# Replacements in a nanobody against a Rugosimonospora hydrolase

A phenylalanine on a β-strand marks the site studied here, on a hydrolase from Rugosimonospora africana. Around it lie hydrophobic side chains from strands and helices, along with loops carrying a glutamate and an arginine. All structures and binding outcomes below were computed, and none was measured.

Target sequence: MTVPEDAPEWSPLSGSVVGFDLDLTLLDTREAALVALRAIDPELPAAVDLGRCLTSAAELRAELSRHLPERRIEEALLRYRAAADAEGVAEAQPMPGAAEALARVRGHGGRAVVITGRRPETAAAYLRAAGLTVDLLVGGAAGPEKVSHLRRHGVEVYLGDHPLDMTAAAAAGVFGVGVTTGYATADRLRAAGARMIVSSLSTLVAGPEPAPHPAR

Starting nanobody: QVQLQESGGGSVQPGGSLTLSCAASGYTSSIKAMGWFRQAPGKENEGVAAIVIIFDLTTYADSVKGRFTISRDNAKDTVYLRMNSLKPEDTAIYYCASSTKVSRDIEDYGYWGQGTQVTVSS

Structure prediction before any mutation:
């Protein structure tokens, strides 16, 4: 063994693993999605359920199928992805409190992990463009797929804006915190298994910093 | 090994206020959550309020929301329960407890204080 355990400490975050969803939790990706929808058809942003489009690849496909003929779906998805990976990158913005929440986890010896249904390459580009730093990014994990990742990475708290995030946290035995920054109400997040509800990540970082670790 | 010491209990009239304190000592770096639980006569323990140390995330039983506030003093390893607008049904022994897990569920709380009596009577 060549990596000593960091001394467990009076810091409440020492050794803790905190997981975050990406879309509408750490990043406001609505404008990126609107750009990507316009790349398919200029009328599409006004017609679709944007919340559904931001949930997962499967939900995006399902929503597009309500508005486009079946023969166009594969091309539409390719256009959407290309725009999301290009013009969309400039539109991804941090949600209020996102940078501070991530920094607070890491500054107290914890690890910040993103677990998202979004494609890993896109998620990484969005995080980088938004200036957000995380210790681990797991992309391409939607709904039930999040359960195994939550367990494997030892996540203790999972923050997300969607009922499926809360269901996944509950199924994994992880403390789910619902954030009402997306399209779901607090009641829906509770019904899906949220152990707590907060209005934004800003409310998590409003208090003073915990006492620093003693010298090592 | 964590030791917890409650204080601040007593008797008040309905509508009154009390603040309970819980001082933690021993291996306090292991604490990931602290909470207040209560046991009314002839009833089982129920959760009242909990604070999850990461981000100081607070949660409350529906019966006390808006009336009770849990808070923490990092410098003193102390948790407080400020109880306002007390009702006779708040009468119980109040226990401070701590957990080495992020949780608000009673079964995850392994270290308990001795309890302090709160009595609300006309």

Numbering is sequential along each chain and follows no antibody scheme. At the start, the binder's V52 and V102 touched that phenylalanine, target F175. Binder K32 paired with target E156, and binder D105 with target R195. Both chains began with an R104. Each trial was compared with the best design so far, called the template.

## Trial 1

S30R in CDR1 and I53L in CDR2 replaced residues with no lasting hold on the target. The variant ranked higher and became the template. R30 found no partner, but L53 settled against target W10 and P12. As the binder moved, its I54 reached target S16 and V157, and its K32 hydrogen-bonded to S16. The added packing may explain the gain, though neither replacement was tested alone.

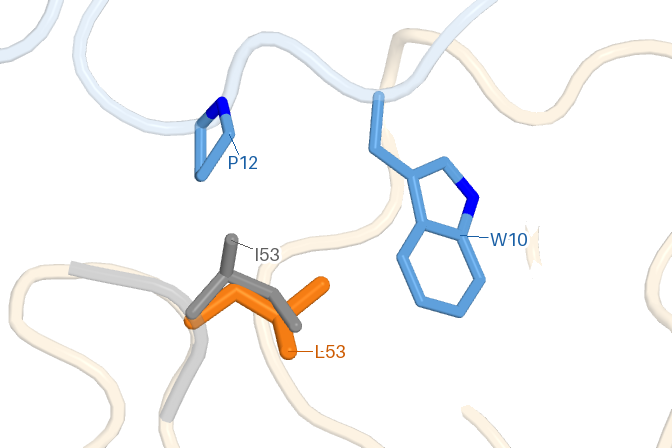
I53L beside target W10 and P12, with the old side chain gray, the new one orange and target residues blue. These views use one predicted model apiece and draw its polar contacts as dashes; the text follows the consensus of the predictions, so the two can differ.

## Trial 2

T28E changed a CDR1 residue that grazed target P8 and W10, while D105S removed the CDR3 partner of target R195. The pair was predicted to be neutral, and the template stayed. Neither new residue engaged the target, and binder I54 moved toward target R104 and H108. The salt bridge seemed dispensable, or was offset by the rearrangement.

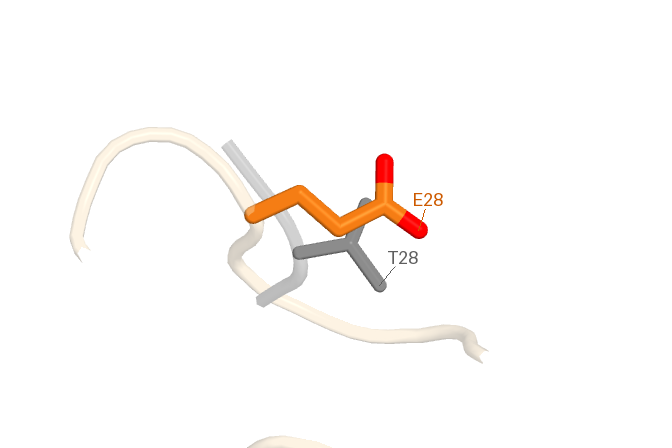
T28E, with the old binder laid onto the new pose and no target residue near enough to draw.

## Trial 3

I31F, F55G, L57P and V102A came together. Binder I31 had touched target W10, L57 had touched M196, and V102 had met V157 and F175. Binder F55 had nestled among target F20, A101, R104, V105 and L204. The variant ranked far lower and could not be placed reliably. Stripping away so much hydrophobic surface probably hurt, and proline may have distorted CDR2.

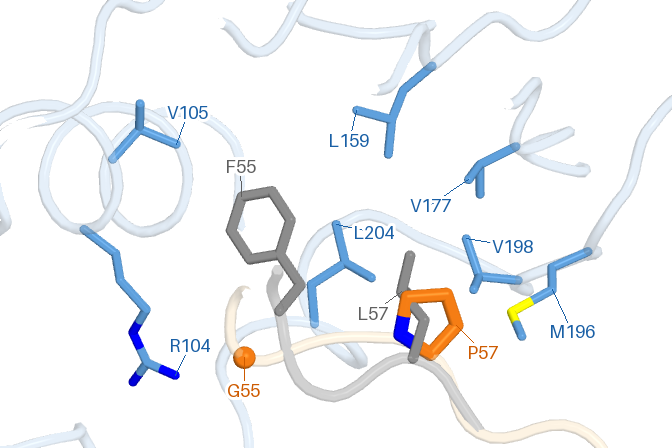
F55G and L57P laid onto the earlier pose, near target R104, V105, M196 and L204.

## Trial 4

I31L, V52L, I54M and D105W altered the binder's contacts with target W10, F175, the L13/S16/V157 patch and R195, respectively. This design was expected to be a much weaker binder, and no trustworthy complex emerged. All the new side chains were hydrophobic, so shape may have been the problem, but the culprit was unclear.

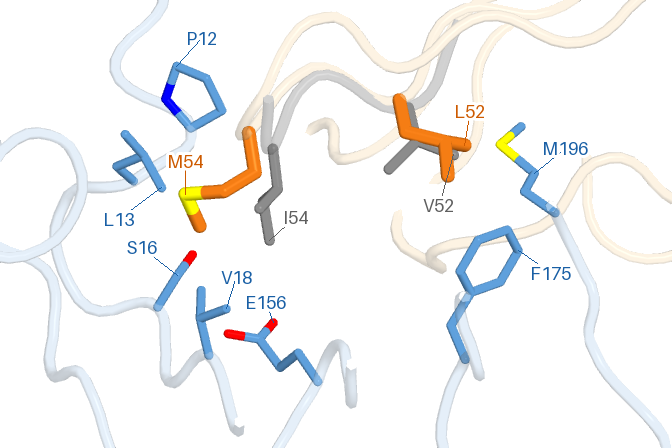
I54M and V52L laid onto the earlier pose, near target L13, S16, V18 and F175.

## Trial 5

V102L and R104E both fell in CDR3. The valine had touched target V157 and F175, and the arginine had leaned on F175 and R195, hydrogen-bonding to the latter's backbone. Together they were predicted to diminish binding. Binder E104 formed a salt bridge with R195 but left F175, while L102 traded V157 for E156. The charge pair apparently did not repay the lost packing.

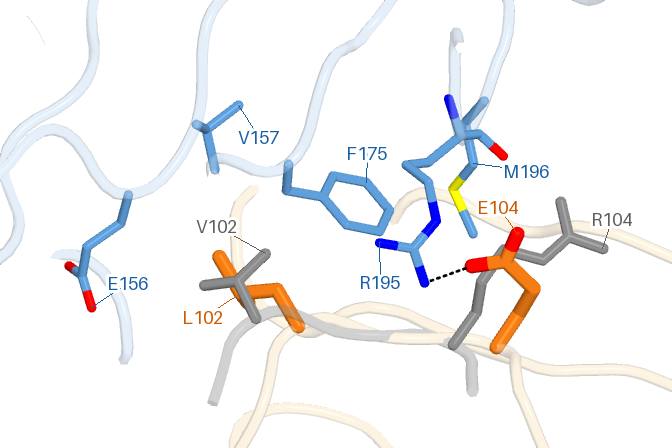
V102L and R104E with target E156, V157, F175 and R195.

## Trial 6

This trial combined K32R, V52Y, S103D and R104L. Binder K32 had bonded to target S16 and E156, V52 and S103 had met F175 (the serine only faintly), and binder R104 had contacted F175 and R195. The variant ranked lower. R32 kept the salt bridge and reached the backbone of target S14 and G15, and Y52 hydrogen-bonded to E156. However, Y52, D103 and L104 all lacked contact with F175, which may have outweighed the new bonds.

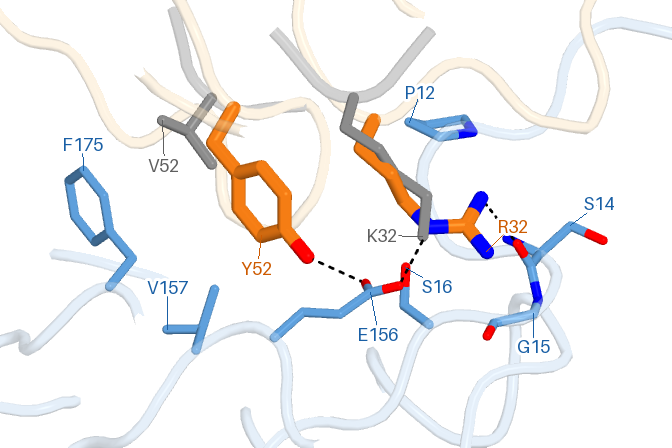
K32R and V52Y with target S14, G15, E156, V157 and F175.

## Trial 7

S103I replaced the serine that brushed target F175, and R104W replaced the binder arginine lying against F175 and R195. The design was predicted to bind more weakly. W104 kept both neighbors, but I103 found none. In the altered orientation, binder L57 gained hydrophobic contacts, while V102 left target V157 and D105 left R195. These mixed changes offered no clear cause.

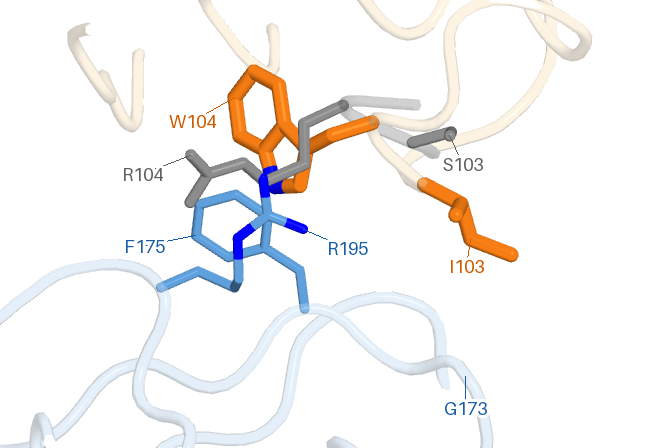
R104W and S103I near target G173, F175 and R195, with the old binder laid onto the new pose.

## Trial 8

R104W was tried again on the arginine beside target F175 and R195, now with T100N at a CDR3 position clear of the target. The pair was predicted to boost binding and became the template. W104 lay against F175, R195 and M196, binder L57 reached F175, and N100 stayed unengaged. An indole plausibly suits this patch, offering a broad face without putting positive charge beside R195. Given trial 7, though, the outcome depended on the accompanying replacement.

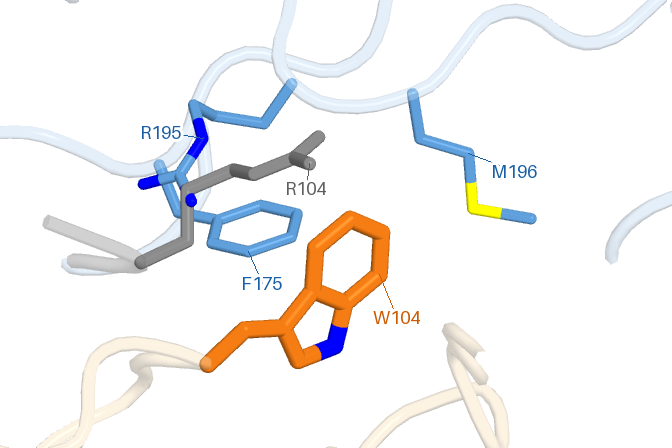
R104W with target F175, R195 and M196.

## Trial 9

R30H, I54L, L57I and V102T were made together. Binder R30 had skimmed target A7, and I54 had met S16, R104, V105 and H108. Binder L57 had touched target F175 and M196, and V102 had touched E156, V157 and F175. The set was predicted to be strongly deleterious. I57 kept its neighbors, but L54 lost S16. T102 hydrogen-bonded to S16 and E156 while abandoning V157 and F175, and binder W104 slipped off R195 and M196. Polar bonds again seemed a poor exchange for packing.

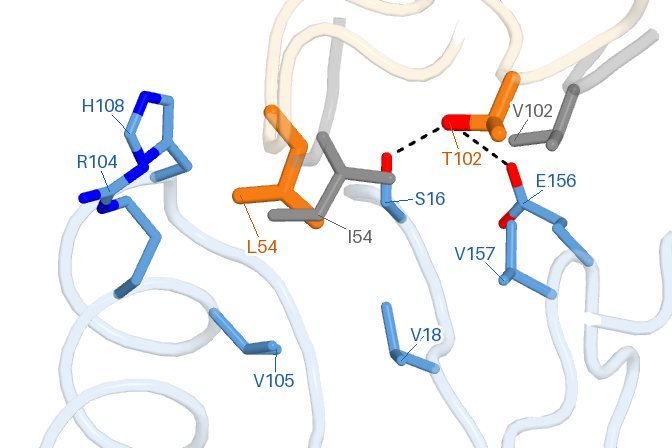
I54L and V102T with target S16, R104, V105, H108, E156 and V157.

## Trial 10

F55Y and L57Y put tyrosines into CDR2. The phenylalanine had sat among target A101, R104, V105, L204 and V205, and the leucine against F175 and M196. The variant ranked far lower. Yet Y55 kept its neighbors and bonded to the A101 backbone, and Y57 added V177 and L204. The contacts did not explain the drop, though burying hydroxyls in a hydrophobic site can be costly.

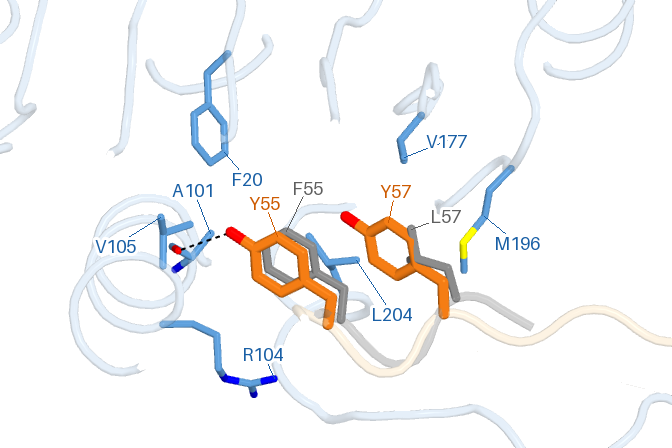
F55Y and L57Y with target A101, R104, V105, V177, M196 and L204.

## Trial 11

I54E and F55S changed adjacent binder residues that both rested on target R104 and V105. Much weaker binding was predicted, with no dependable placement. A charge and a small polar group probably could not cover this helical surface as the hydrophobic pair had.

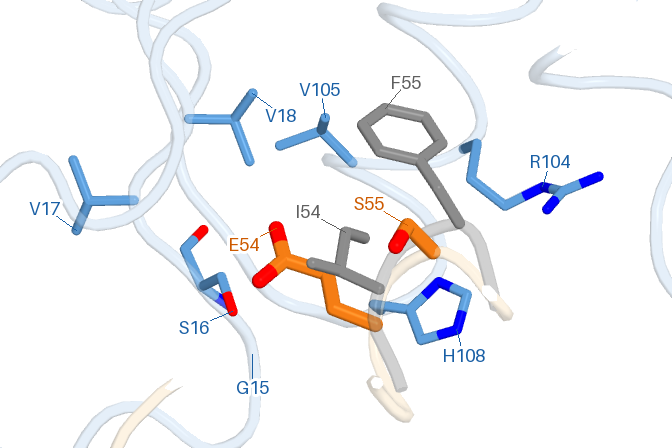
F55S and I54E laid onto the earlier pose, near target S16, R104, V105 and H108.

## Trial 12

R30N and S103D replaced binder residues in glancing contact with target A7 and F175, respectively. The result was expected to be a weaker binder. N30 made no lasting contact, and D103 formed a salt bridge with target R195, which binder W104 no longer touched. The aspartate may have competed with the tryptophan for that arginine.

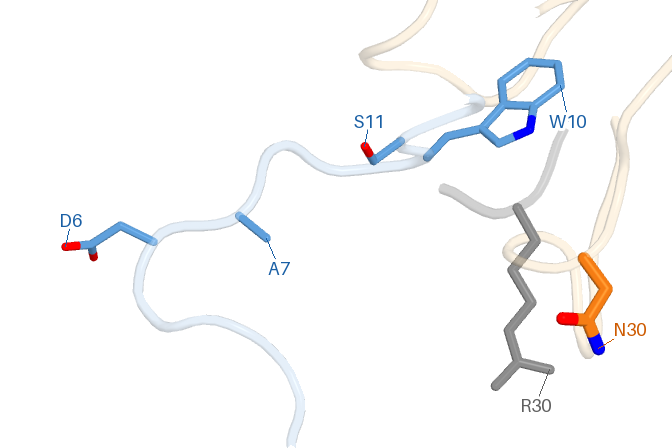
R30N near target D6, A7, W10 and S11.

## Trial 13

L53V shortened a CDR2 residue that by now only brushed target H108. With it came D108G, Y109F and G110S, at CDR3 positions without stable target contacts. The variant was predicted to bind more tightly and became the template. None of the new residues engaged the target, but the binder resettled, bringing its V52 onto F175 and its L57 onto V157 and V177. It also gave up some contacts, including the D105 salt bridge. The benefit was probably indirect, perhaps through loop shape.

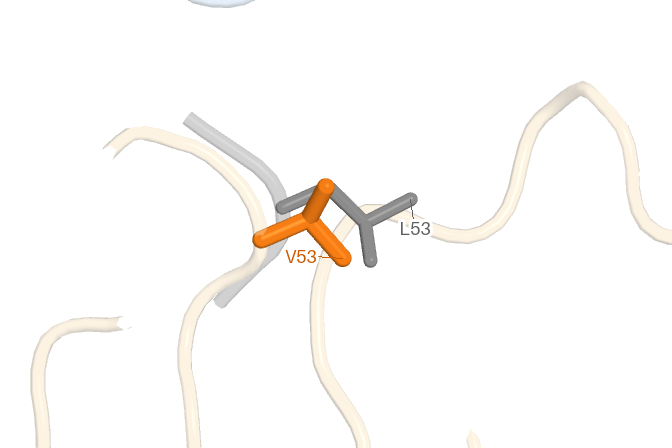
L53V, with no target residue close enough to draw.

## Trial 14

F55Y, at the ring among target A101, R104, V105 and L204, was paired with T59P, at a CDR2 threonine that touched F175 and hydrogen-bonded to R195. The design ranked far lower, and its position on the target was uncertain. Proline could not supply threonine's hydroxyl and may have strained the backbone. Tyrosine at 55 had now appeared in two steep declines, though never alone.

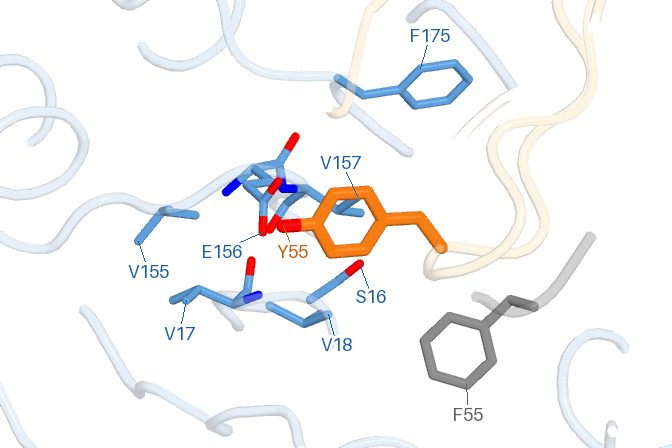
F55Y laid onto the earlier pose, near target S16, V18, E156, V157 and F175.

## Trial 15

R30Q, K32L, I54K and L57N came next. Binder R30 had been free, while K32 had held target G15 and E156. Binder I54 had met target S16, V18, R104, V105 and H108, and L57 had covered V157, F175, V177 and M196. The combination was predicted to diminish binding sharply and gave no credible complex. It removed a salt bridge and put polar groups on hydrophobic patches, either of which could have been responsible.

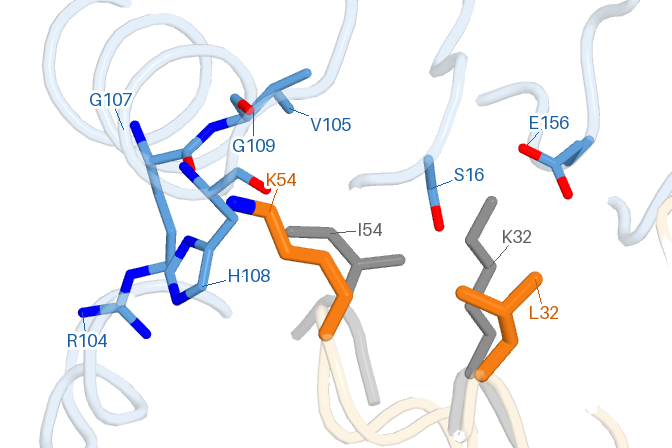
I54K and K32L laid onto the earlier pose, near target S16, R104, H108 and E156.

## Trial 16

R30Y changed the binder's unengaged arginine, and I54T changed the isoleucine spanning target S16, V18, R104, V105 and H108. This was expected to be a far weaker binder. Y30 found no partner, and T54 made only a hydrogen bond to S16. Threonine is branched like isoleucine but smaller and polar, and the lost packing was the likelier cause.

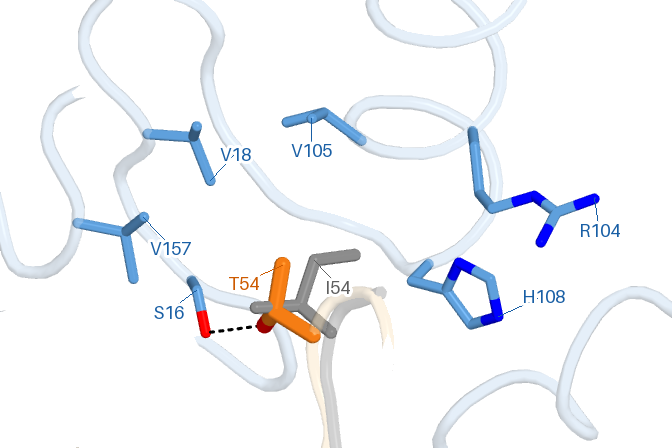
I54T with target S16, V18, R104, V105 and H108.

## Trial 17

K32E reversed the charge of the binder lysine held by target G15 and E156, while V102I enlarged the valine against E156 and V157. The pair was predicted to be highly deleterious. E32 bonded to target S16 and H108 instead, I102 lost V157, and binder V52 left F175. Repulsion from E156 may have pushed the interface out of register.

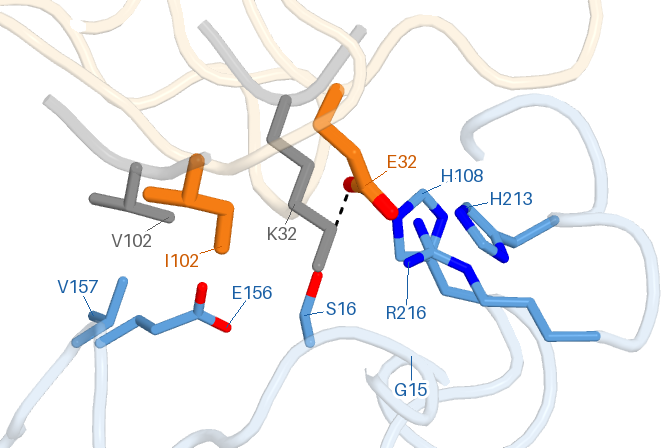
K32E and V102I with target G15, S16, H108, E156 and V157.

## Trial 18

K32R lengthened the binder's partner for target G15 and E156, and W104L shrank the residue covering target G173, V174, F175 and R195. The variant ranked lower. R32 kept the salt bridge and added hydrogen bonds, while L104 reached only F175 and M196. Losing the broad ring may have been the cost, but these two residues also appeared together in trial 6, so their effects could not be separated.

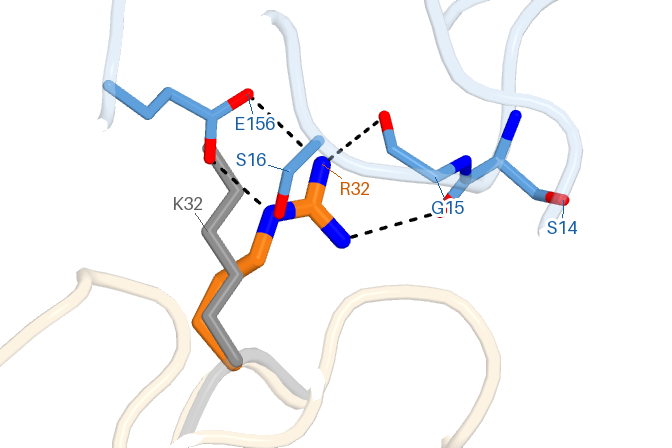
K32R near target S14, G15, S16 and E156, with the old binder laid onto the new pose.

## The final design and what the target favors

The best design came from trial 13. It carried S30R, I53V, T100N, R104W, D108G, Y109F and G110S, had a confidently modelled interface, and ranked far above the start.

Final nanobody: QVQLQESGGGSVQPGGSLTLSCAASGYTSRIKAMGWFRQAPGKENEGVAAIVVIFDLTTYADSVKGRFTISRDNAKDTVYLRMNSLKPEDTAIYYCASSNKVSWDIEGFSYWGQGTQVTVSS

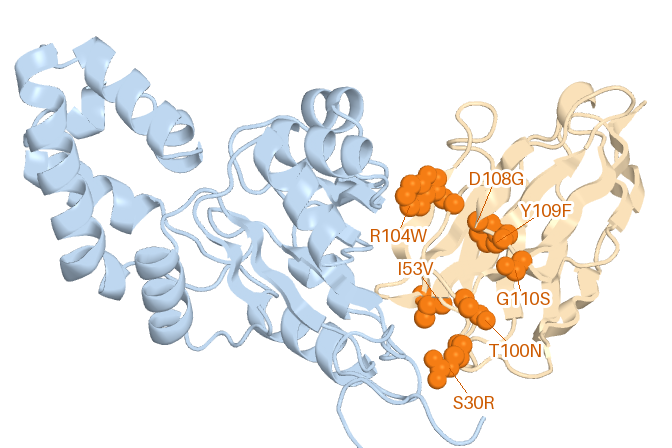
The final complex, with the target pale blue, the binder pale orange and side chains that differ from the start as orange spheres.

The predictions favor a hydrophobic CDR2, with binder I54 and F55 against the target helix bearing R104 and V105, and V52 and L57 around target F175. Binder T59 adds a hydrogen bond to target R195. In CDR3, they favor a compact valine at 102 beside target V157 and, in the right loop context, a broad tryptophan at 104 across F175 and R195. In CDR1, lysine at 32 complements target E156.

Most of these preferences are inferred from combined replacements. They argue against polar or small residues at binder positions 54, 55 and 57, tyrosine at 55, proline at 57 or 59, and negative charge at 32. They also discourage giving up packing for an extra hydrogen bond or a salt bridge to target R195.